# Recognition of a ribonuclease P protein by a helical minibinder

The target was the protein component of ribonuclease P from Flavobacteriaceae, part of the enzyme that trims precursor tRNA. The site combined helical surfaces with a neighbouring β-sheet, where hydrophobic side chains lay among serines and basic residues.

Target sequence: MDQSLGIEQRLKNKILIGKLFSQGSSVSKYPLRLVYLKTEHNPETTIKVAVSVSKRSFKKAVDRNRIKRLIREVYRLNKILFTEQVAGESYAFIFLYTGREMPVFDELQNTLVKLSEKFKQQLNT

Starting sequence of the 78-residue binder: NPEDKKRAKLINDLLAKFFLTKDLKEAKRLRKEIRKAVKEASPKVREELAGFIIIWENAAQLAEEKGQTGADVWDEIQ

At the outset, the binder's first helix lay against target Phe21, its third crossed the sheet at Val35, Ile94 and Leu96, and its C-terminal end reached Ile17 and Ala50. Structures and binding effects alike came from prediction, and none was measured.

## 1. Phe19→Tyr

Phe19, in the binder's first helix, rested against target Phe21. With tyrosine in its place, computed binding went down sharply, and the starting design was retained. The altered binder could not be placed reliably on the target, leaving no contacts to explain the loss.

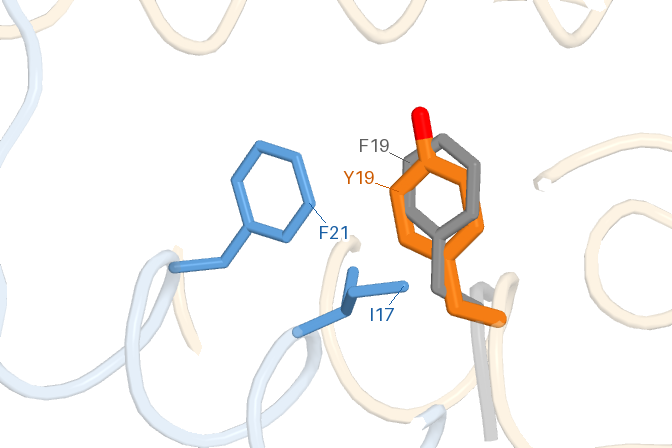
Phe19→Tyr, with the old side chain in gray, the new one in orange, and target Ile17 and Phe21 in blue. These views use one predicted model apiece and draw its polar contacts as dashes; only those that persist from model to model count as bonds in the text.

## 2. Ile55→Met

Methionine replaced Ile55, a third-helix residue that touched target Phe21, Ile94 and Leu96. The modelled interaction got weaker, and isoleucine stayed. Methionine still met Ile94 and Leu96 but lost Phe21, suggesting that the branched isoleucine better fitted the space between target helix and sheet.

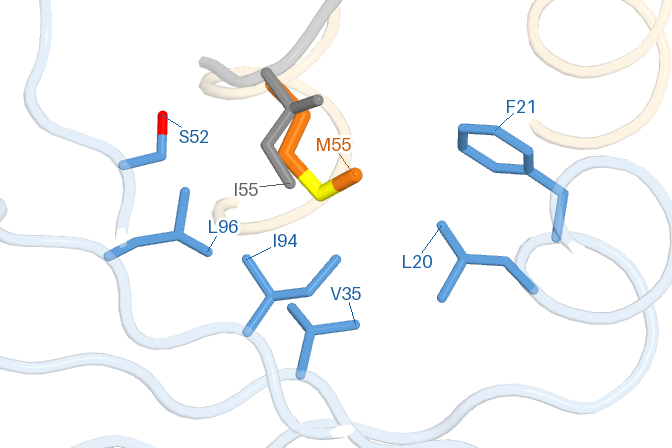
Ile55→Met among target Phe21, Ile94 and Leu96.

## 3. Asn12→Arg

Asn12, which lay against target Phe21 from the first helix, became arginine. Computed binding went up, making this the best design so far. Arg12 touched target Ser22 and hydrogen-bonded to the backbone of Phe21 and Gly24. Its long side chain probably reached carbonyls left exposed at the end of the target helix. Elsewhere, binder Gln61 met target Lys55, while binder Glu47 lost a hydrogen bond to Arg33.

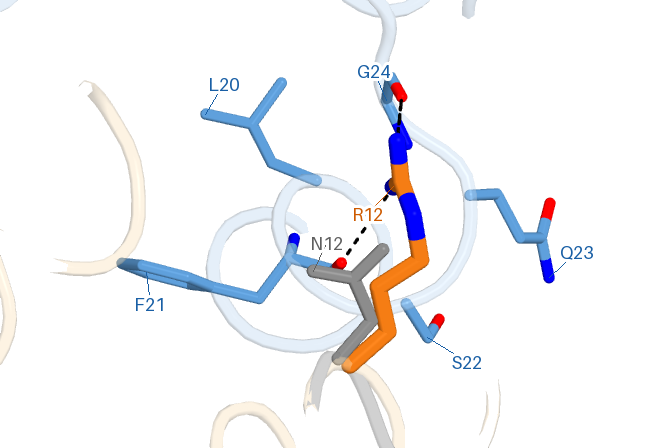
Asn12→Arg beside target Phe21, Ser22 and Gly24.

## 4. Gly51→Pro

Proline was substituted for Gly51 in the third helix, which only grazed target Arg33, Val35 and Leu96. The modelled interaction got stronger, and the change was carried forward with Arg12. The ring settled against Arg33 and Val35, although binder Glu47 lost its salt bridge to Arg33. Proline likely filled a gap over the sheet and may also have stiffened the backbone.

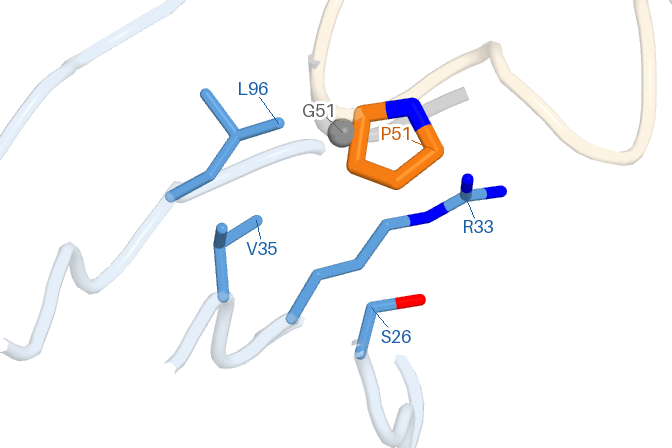
Gly51→Pro facing target Arg33, Val35 and Leu96.

## 5. Arg12→Lys

Binder Arg12, now hydrogen-bonded to the backbone of target Phe21, Ser22 and Gly24, was exchanged for lysine. Computed binding held about level, so arginine remained. Lysine kept the bond to Gly24 and leaned on Phe21 and Ser22. Another long, positively charged donor could apparently do much the same job.

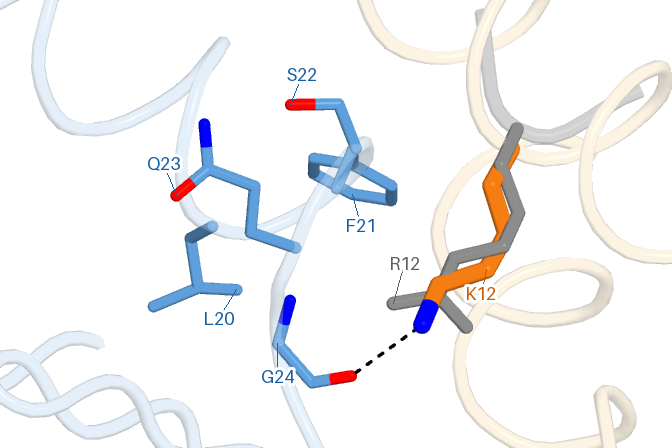
Arg12→Lys near target Phe21, Ser22 and Gly24.

## 6. Asp13→Ser

This design placed serine at binder Asp13, which had only brushed target Ser22. The modelled interaction was essentially unchanged, and serine was not adopted. It found no lasting contact, as might be expected at the edge of an interface, while binder Arg12 lost its bond to Ser22 at no evident cost.

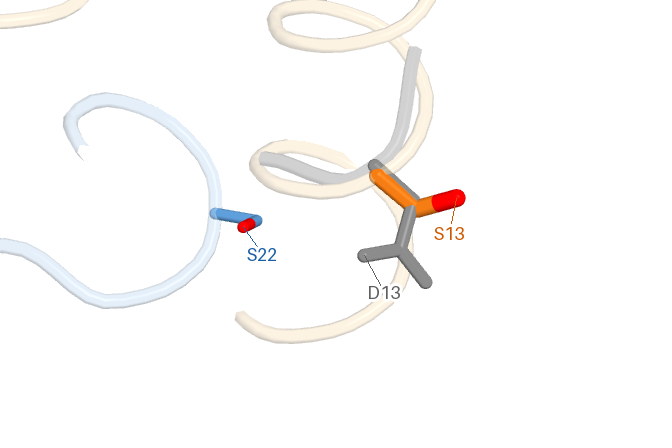
Asp13→Ser near target Ser22.

## 7. Phe52→Met

Phe52 of the third helix, which covered target Phe21, Gly24 and Val35, became methionine. Computed binding stayed about the same, and the best design so far kept phenylalanine. Methionine reached the same residues, implying that hydrophobic bulk mattered more here than an aromatic ring.

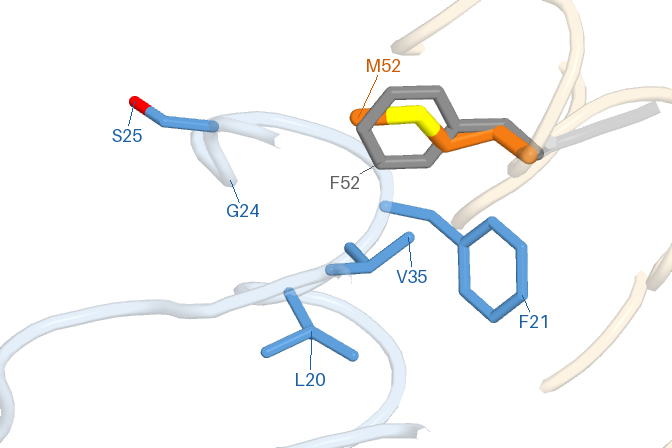
Phe52→Met with target Phe21, Gly24 and Val35.

## 8. Gln61→Trp

Tryptophan replaced binder Gln61, which lay along target Lys55. There was no clear shift in the modelled interaction, and the change was dropped. Trp61 also rested on Lys55, and binder Phe52 gained target Leu20, but the large indole itself seemed to find nothing extra to cover.

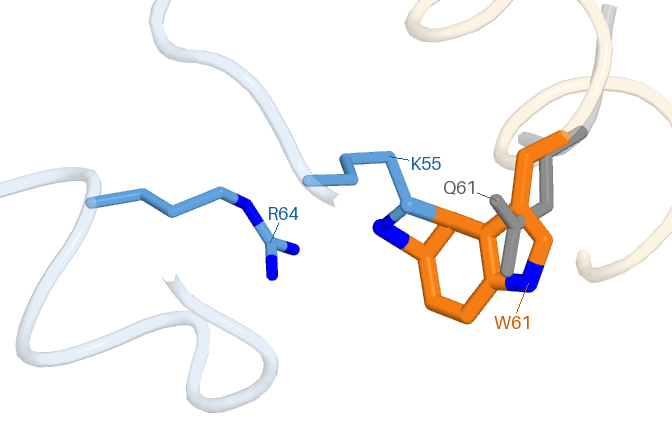
Gln61→Trp near target Lys55 and Arg64.

## 9. Ile54→Tyr

Binder Ile54, in contact with target Ser54 and Leu96, was changed to tyrosine. Computed binding went down, so isoleucine was retained. Tyrosine kept those partners, added target Ser52, and hydrogen-bonded to the backbone of Ser54 and Tyr97. However, binder Pro51 lost target Val35, and binder Asn58 no longer lay against Lys55. The larger ring may have made its contacts at the expense of its neighbours' fit.

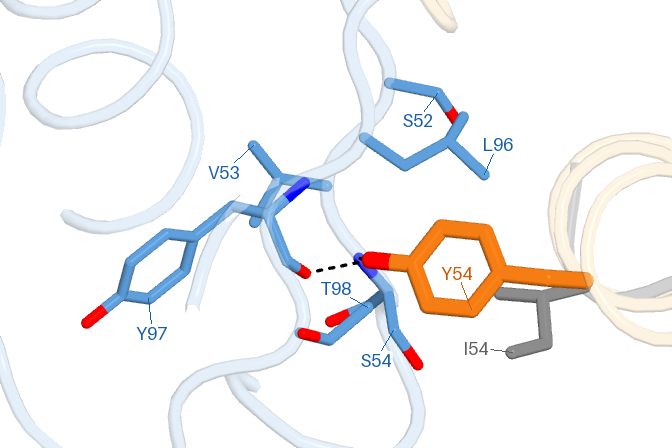
Ile54→Tyr among target Ser52, Ser54, Leu96 and Tyr97.

## 10. Leu15→Met

Methionine took the place of Leu15, a first-helix residue touching target Phe21. The modelled interaction got stronger, and Met15 joined Arg12 and Pro51 in the best design so far. Its partner was still Phe21, but binder Phe52 gained target Leu20, binder Asp75 formed a salt bridge with Lys14, and binder Gln78 bonded to the Val51 backbone. The flexible chain perhaps let the whole binder seat better, despite losses that included the salt bridge from Glu57 to target Arg56.

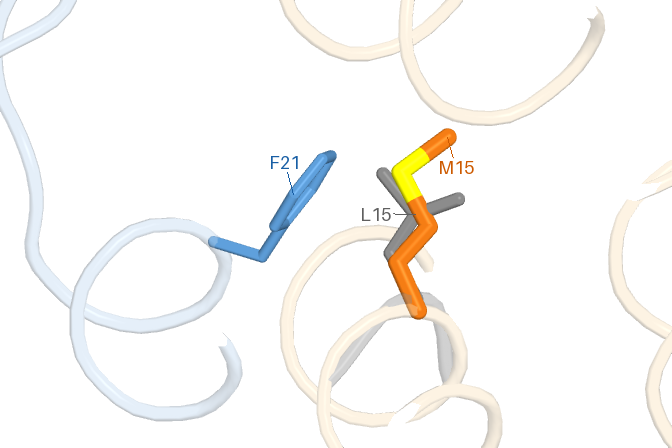
Leu15→Met beside target Phe21.

## 11. Ile55→Tyr

Binder Ile55, still lodged among target Phe21, Ile94 and Leu96, became tyrosine. Computed binding went down steeply, and the change was discarded. Tyrosine traded Leu96 for target Ser52, while binder Pro51 and Phe52 lost Val35 and Leu20, respectively. Together with the methionine result, this suggested a space suited to a compact, branched side chain.

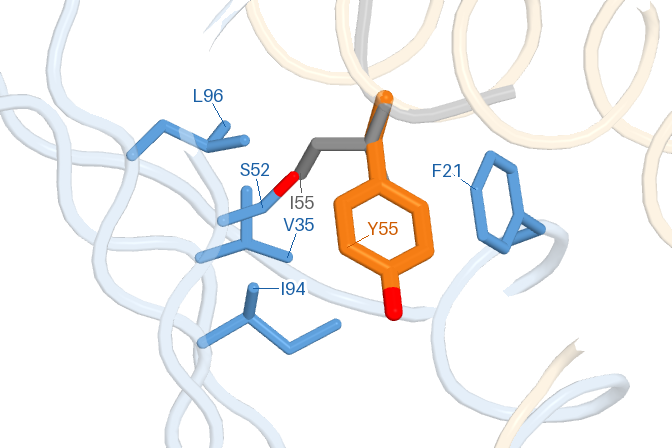
Ile55→Tyr with target Phe21, Ser52, Ile94 and Leu96.

## 12. Pro51→Gly

Binder Pro51, resting on target Arg33 and Val35, was returned to glycine. The modelled interaction got much weaker, and proline stayed. Glycine again made only glancing contact with the sheet. Salt bridges from binder Glu47 and Glu57 reappeared without making up the loss, supporting the idea that proline's close fit or rigidity was worth more.

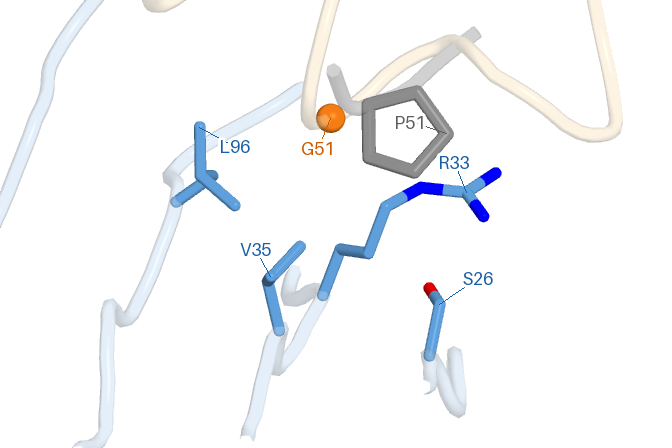
Pro51→Gly facing target Arg33, Val35 and Leu96.

## 13. Ala16→Leu

Leucine was introduced at Ala16, where the binder's first helix met target Gly18. Computed binding went down by a wide margin, so alanine was kept. Leucine reached both Gly18 and Ser22, but binder Trp74 lost target Lys14 and Ala50, and the Asp75 salt bridge broke. Extra bulk between closely apposed helices may have tilted the binder and disturbed its fourth helix.

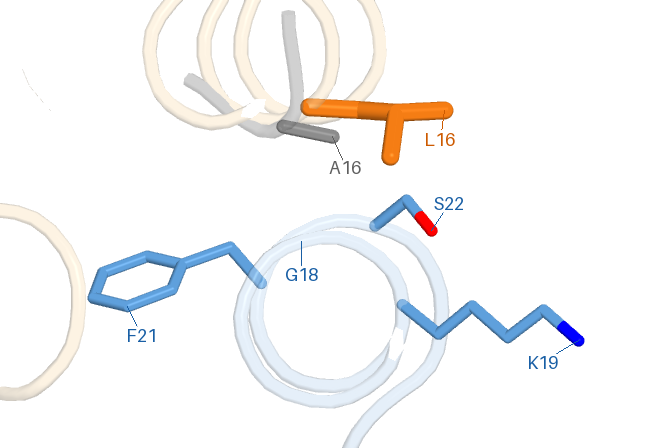
Ala16→Leu beside target Gly18 and Ser22.

## 14. Phe19→Tyr

Tyrosine again replaced binder Phe19, which by now touched target Ile17 as well as Phe21. The modelled interaction remained about as strong, and the change was not taken forward. Tyr19 kept both partners, and binder Ile55 gained target Ser52. The contrast with the first design suggested that an interface supported by Arg12, Met15 and Pro51 could accommodate a hydroxyl that the starting one could not.

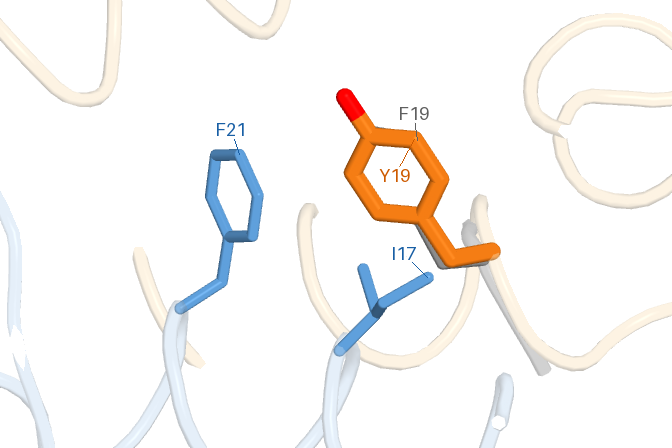
Phe19→Tyr next to target Ile17 and Phe21.

## 15. Trp56→Asp

Trp56 of the third helix, in only marginal contact with target Phe21, became aspartate. Computed binding went down greatly, and tryptophan was retained. Aspartate made similarly slight contact, so direct interactions did not explain the result. Tryptophan may have supported the binder's own fold, consistent with the rearranged contacts of binder residues 75 to 78.

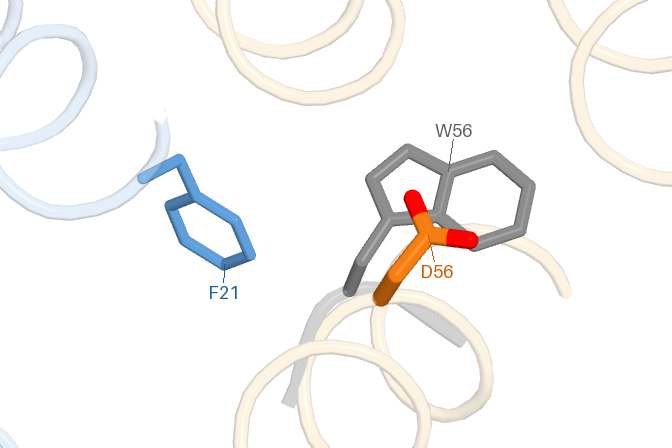
Trp56→Asp near target Phe21.

## 16. Arg12→Val

Valine replaced binder Arg12, which lay along target Phe21, Ser22 and Gln23 and bonded to the backbone of Phe21 and Gly24. The modelled interaction became far weaker, and arginine stayed. Valine touched only Ser22, presumably because its short, nonpolar side chain could neither span the helix end nor donate hydrogen bonds.

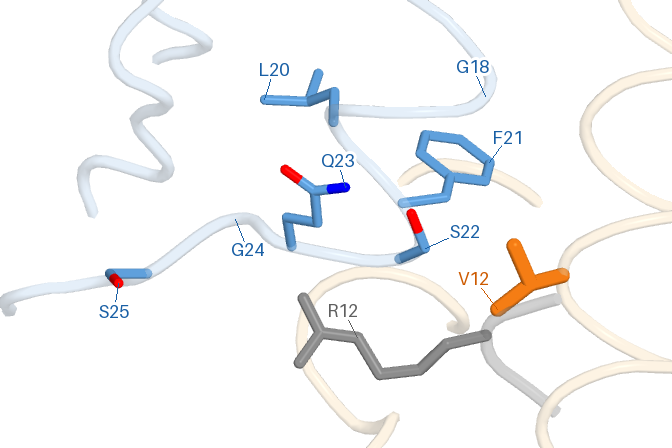
Arg12→Val alongside target Phe21, Ser22, Gln23 and Gly24.

## 17. Arg12→Asn

Binder Arg12, with the same hold on target Phe21 through Gly24, was returned to asparagine. Computed binding went down sharply, leaving the best design so far in place. Asparagine touched only Ser22, and, as with valine, binder Asp75 lost its salt bridge to Lys14. Since lysine had been tolerated, a donor here probably also needed length, positive charge or both.

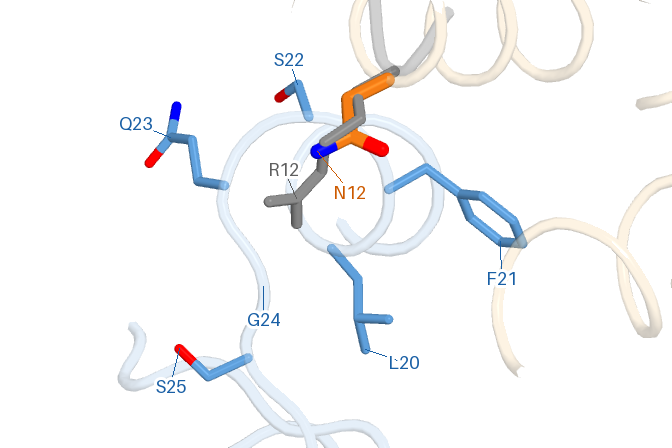
Arg12→Asn with target Phe21, Ser22, Gln23 and Gly24.

## 18. Asp13→Ala

Binder Asp13, still just skimming target Ser22, became alanine. The modelled interaction hardly moved, and aspartate was kept. Like serine, alanine made no persistent contact, suggesting that this side chain contributed little to recognition.

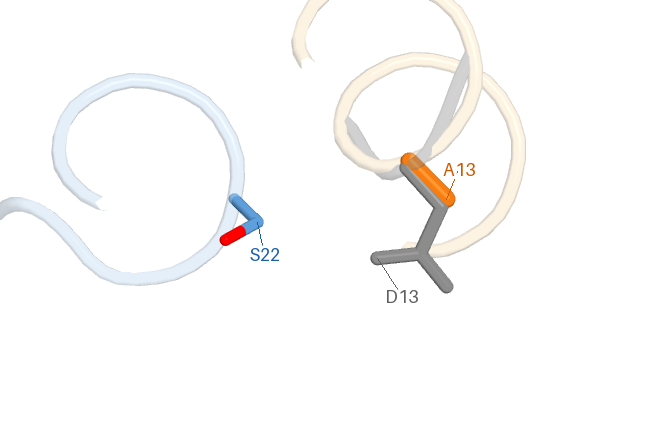
Asp13→Ala near target Ser22.

## The resulting binder and its site

The best design overall was the tenth, Asn12→Arg/Leu15→Met/Gly51→Pro. Its modelled interaction was far stronger than that of the starting design, and its interface was predicted with confidence.

Final sequence: NPEDKKRAKLIRDLMAKFFLTKDLKEAKRLRKEIRKAVKEASPKVREELAPFIIIWENAAQLAEEKGQTGADVWDEIQ

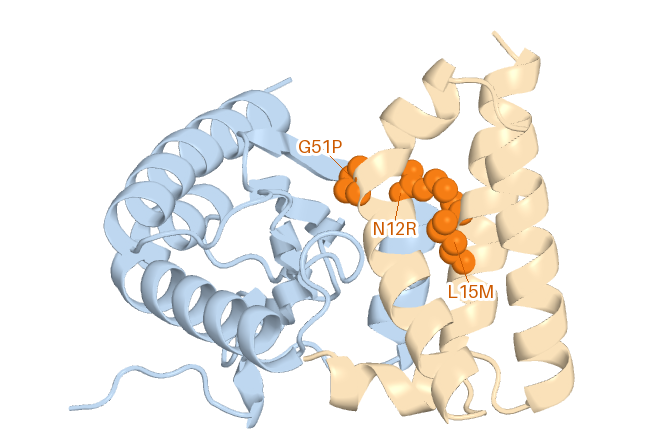
The final complex, with the target in pale blue, the binder in pale orange, and the side chains of Asn12→Arg/Leu15→Met/Gly51→Pro as orange spheres.

The predictions favored a close hydrophobic fit around target Phe21 and across the adjoining sheet. On the binder, this meant methionine at 15, an aromatic ring at 19, proline at 51, phenylalanine or methionine at 52, and isoleucines at 54 and 55. They also favored a long, cationic donor at 12 for the end of the target helix, and a small residue at 16 opposite Gly18. Binder Asn58 bonded to the target backbone at Val53 and Lys55, while binder Trp74 and Asp75 engaged Lys14, although these positions were never varied. Positions 13 and 61 tolerated the changes tried.

The predictions weighed against short side chains at 12, added bulk at 16 or 54, glycine at 51, methionine or tyrosine at 55, and aspartate in place of Trp56. Tyrosine at 19 was tolerated only in the improved binder. New hydrogen bonds or salt bridges did not by themselves raise computed binding, which appeared to depend more on keeping the whole interface well seated.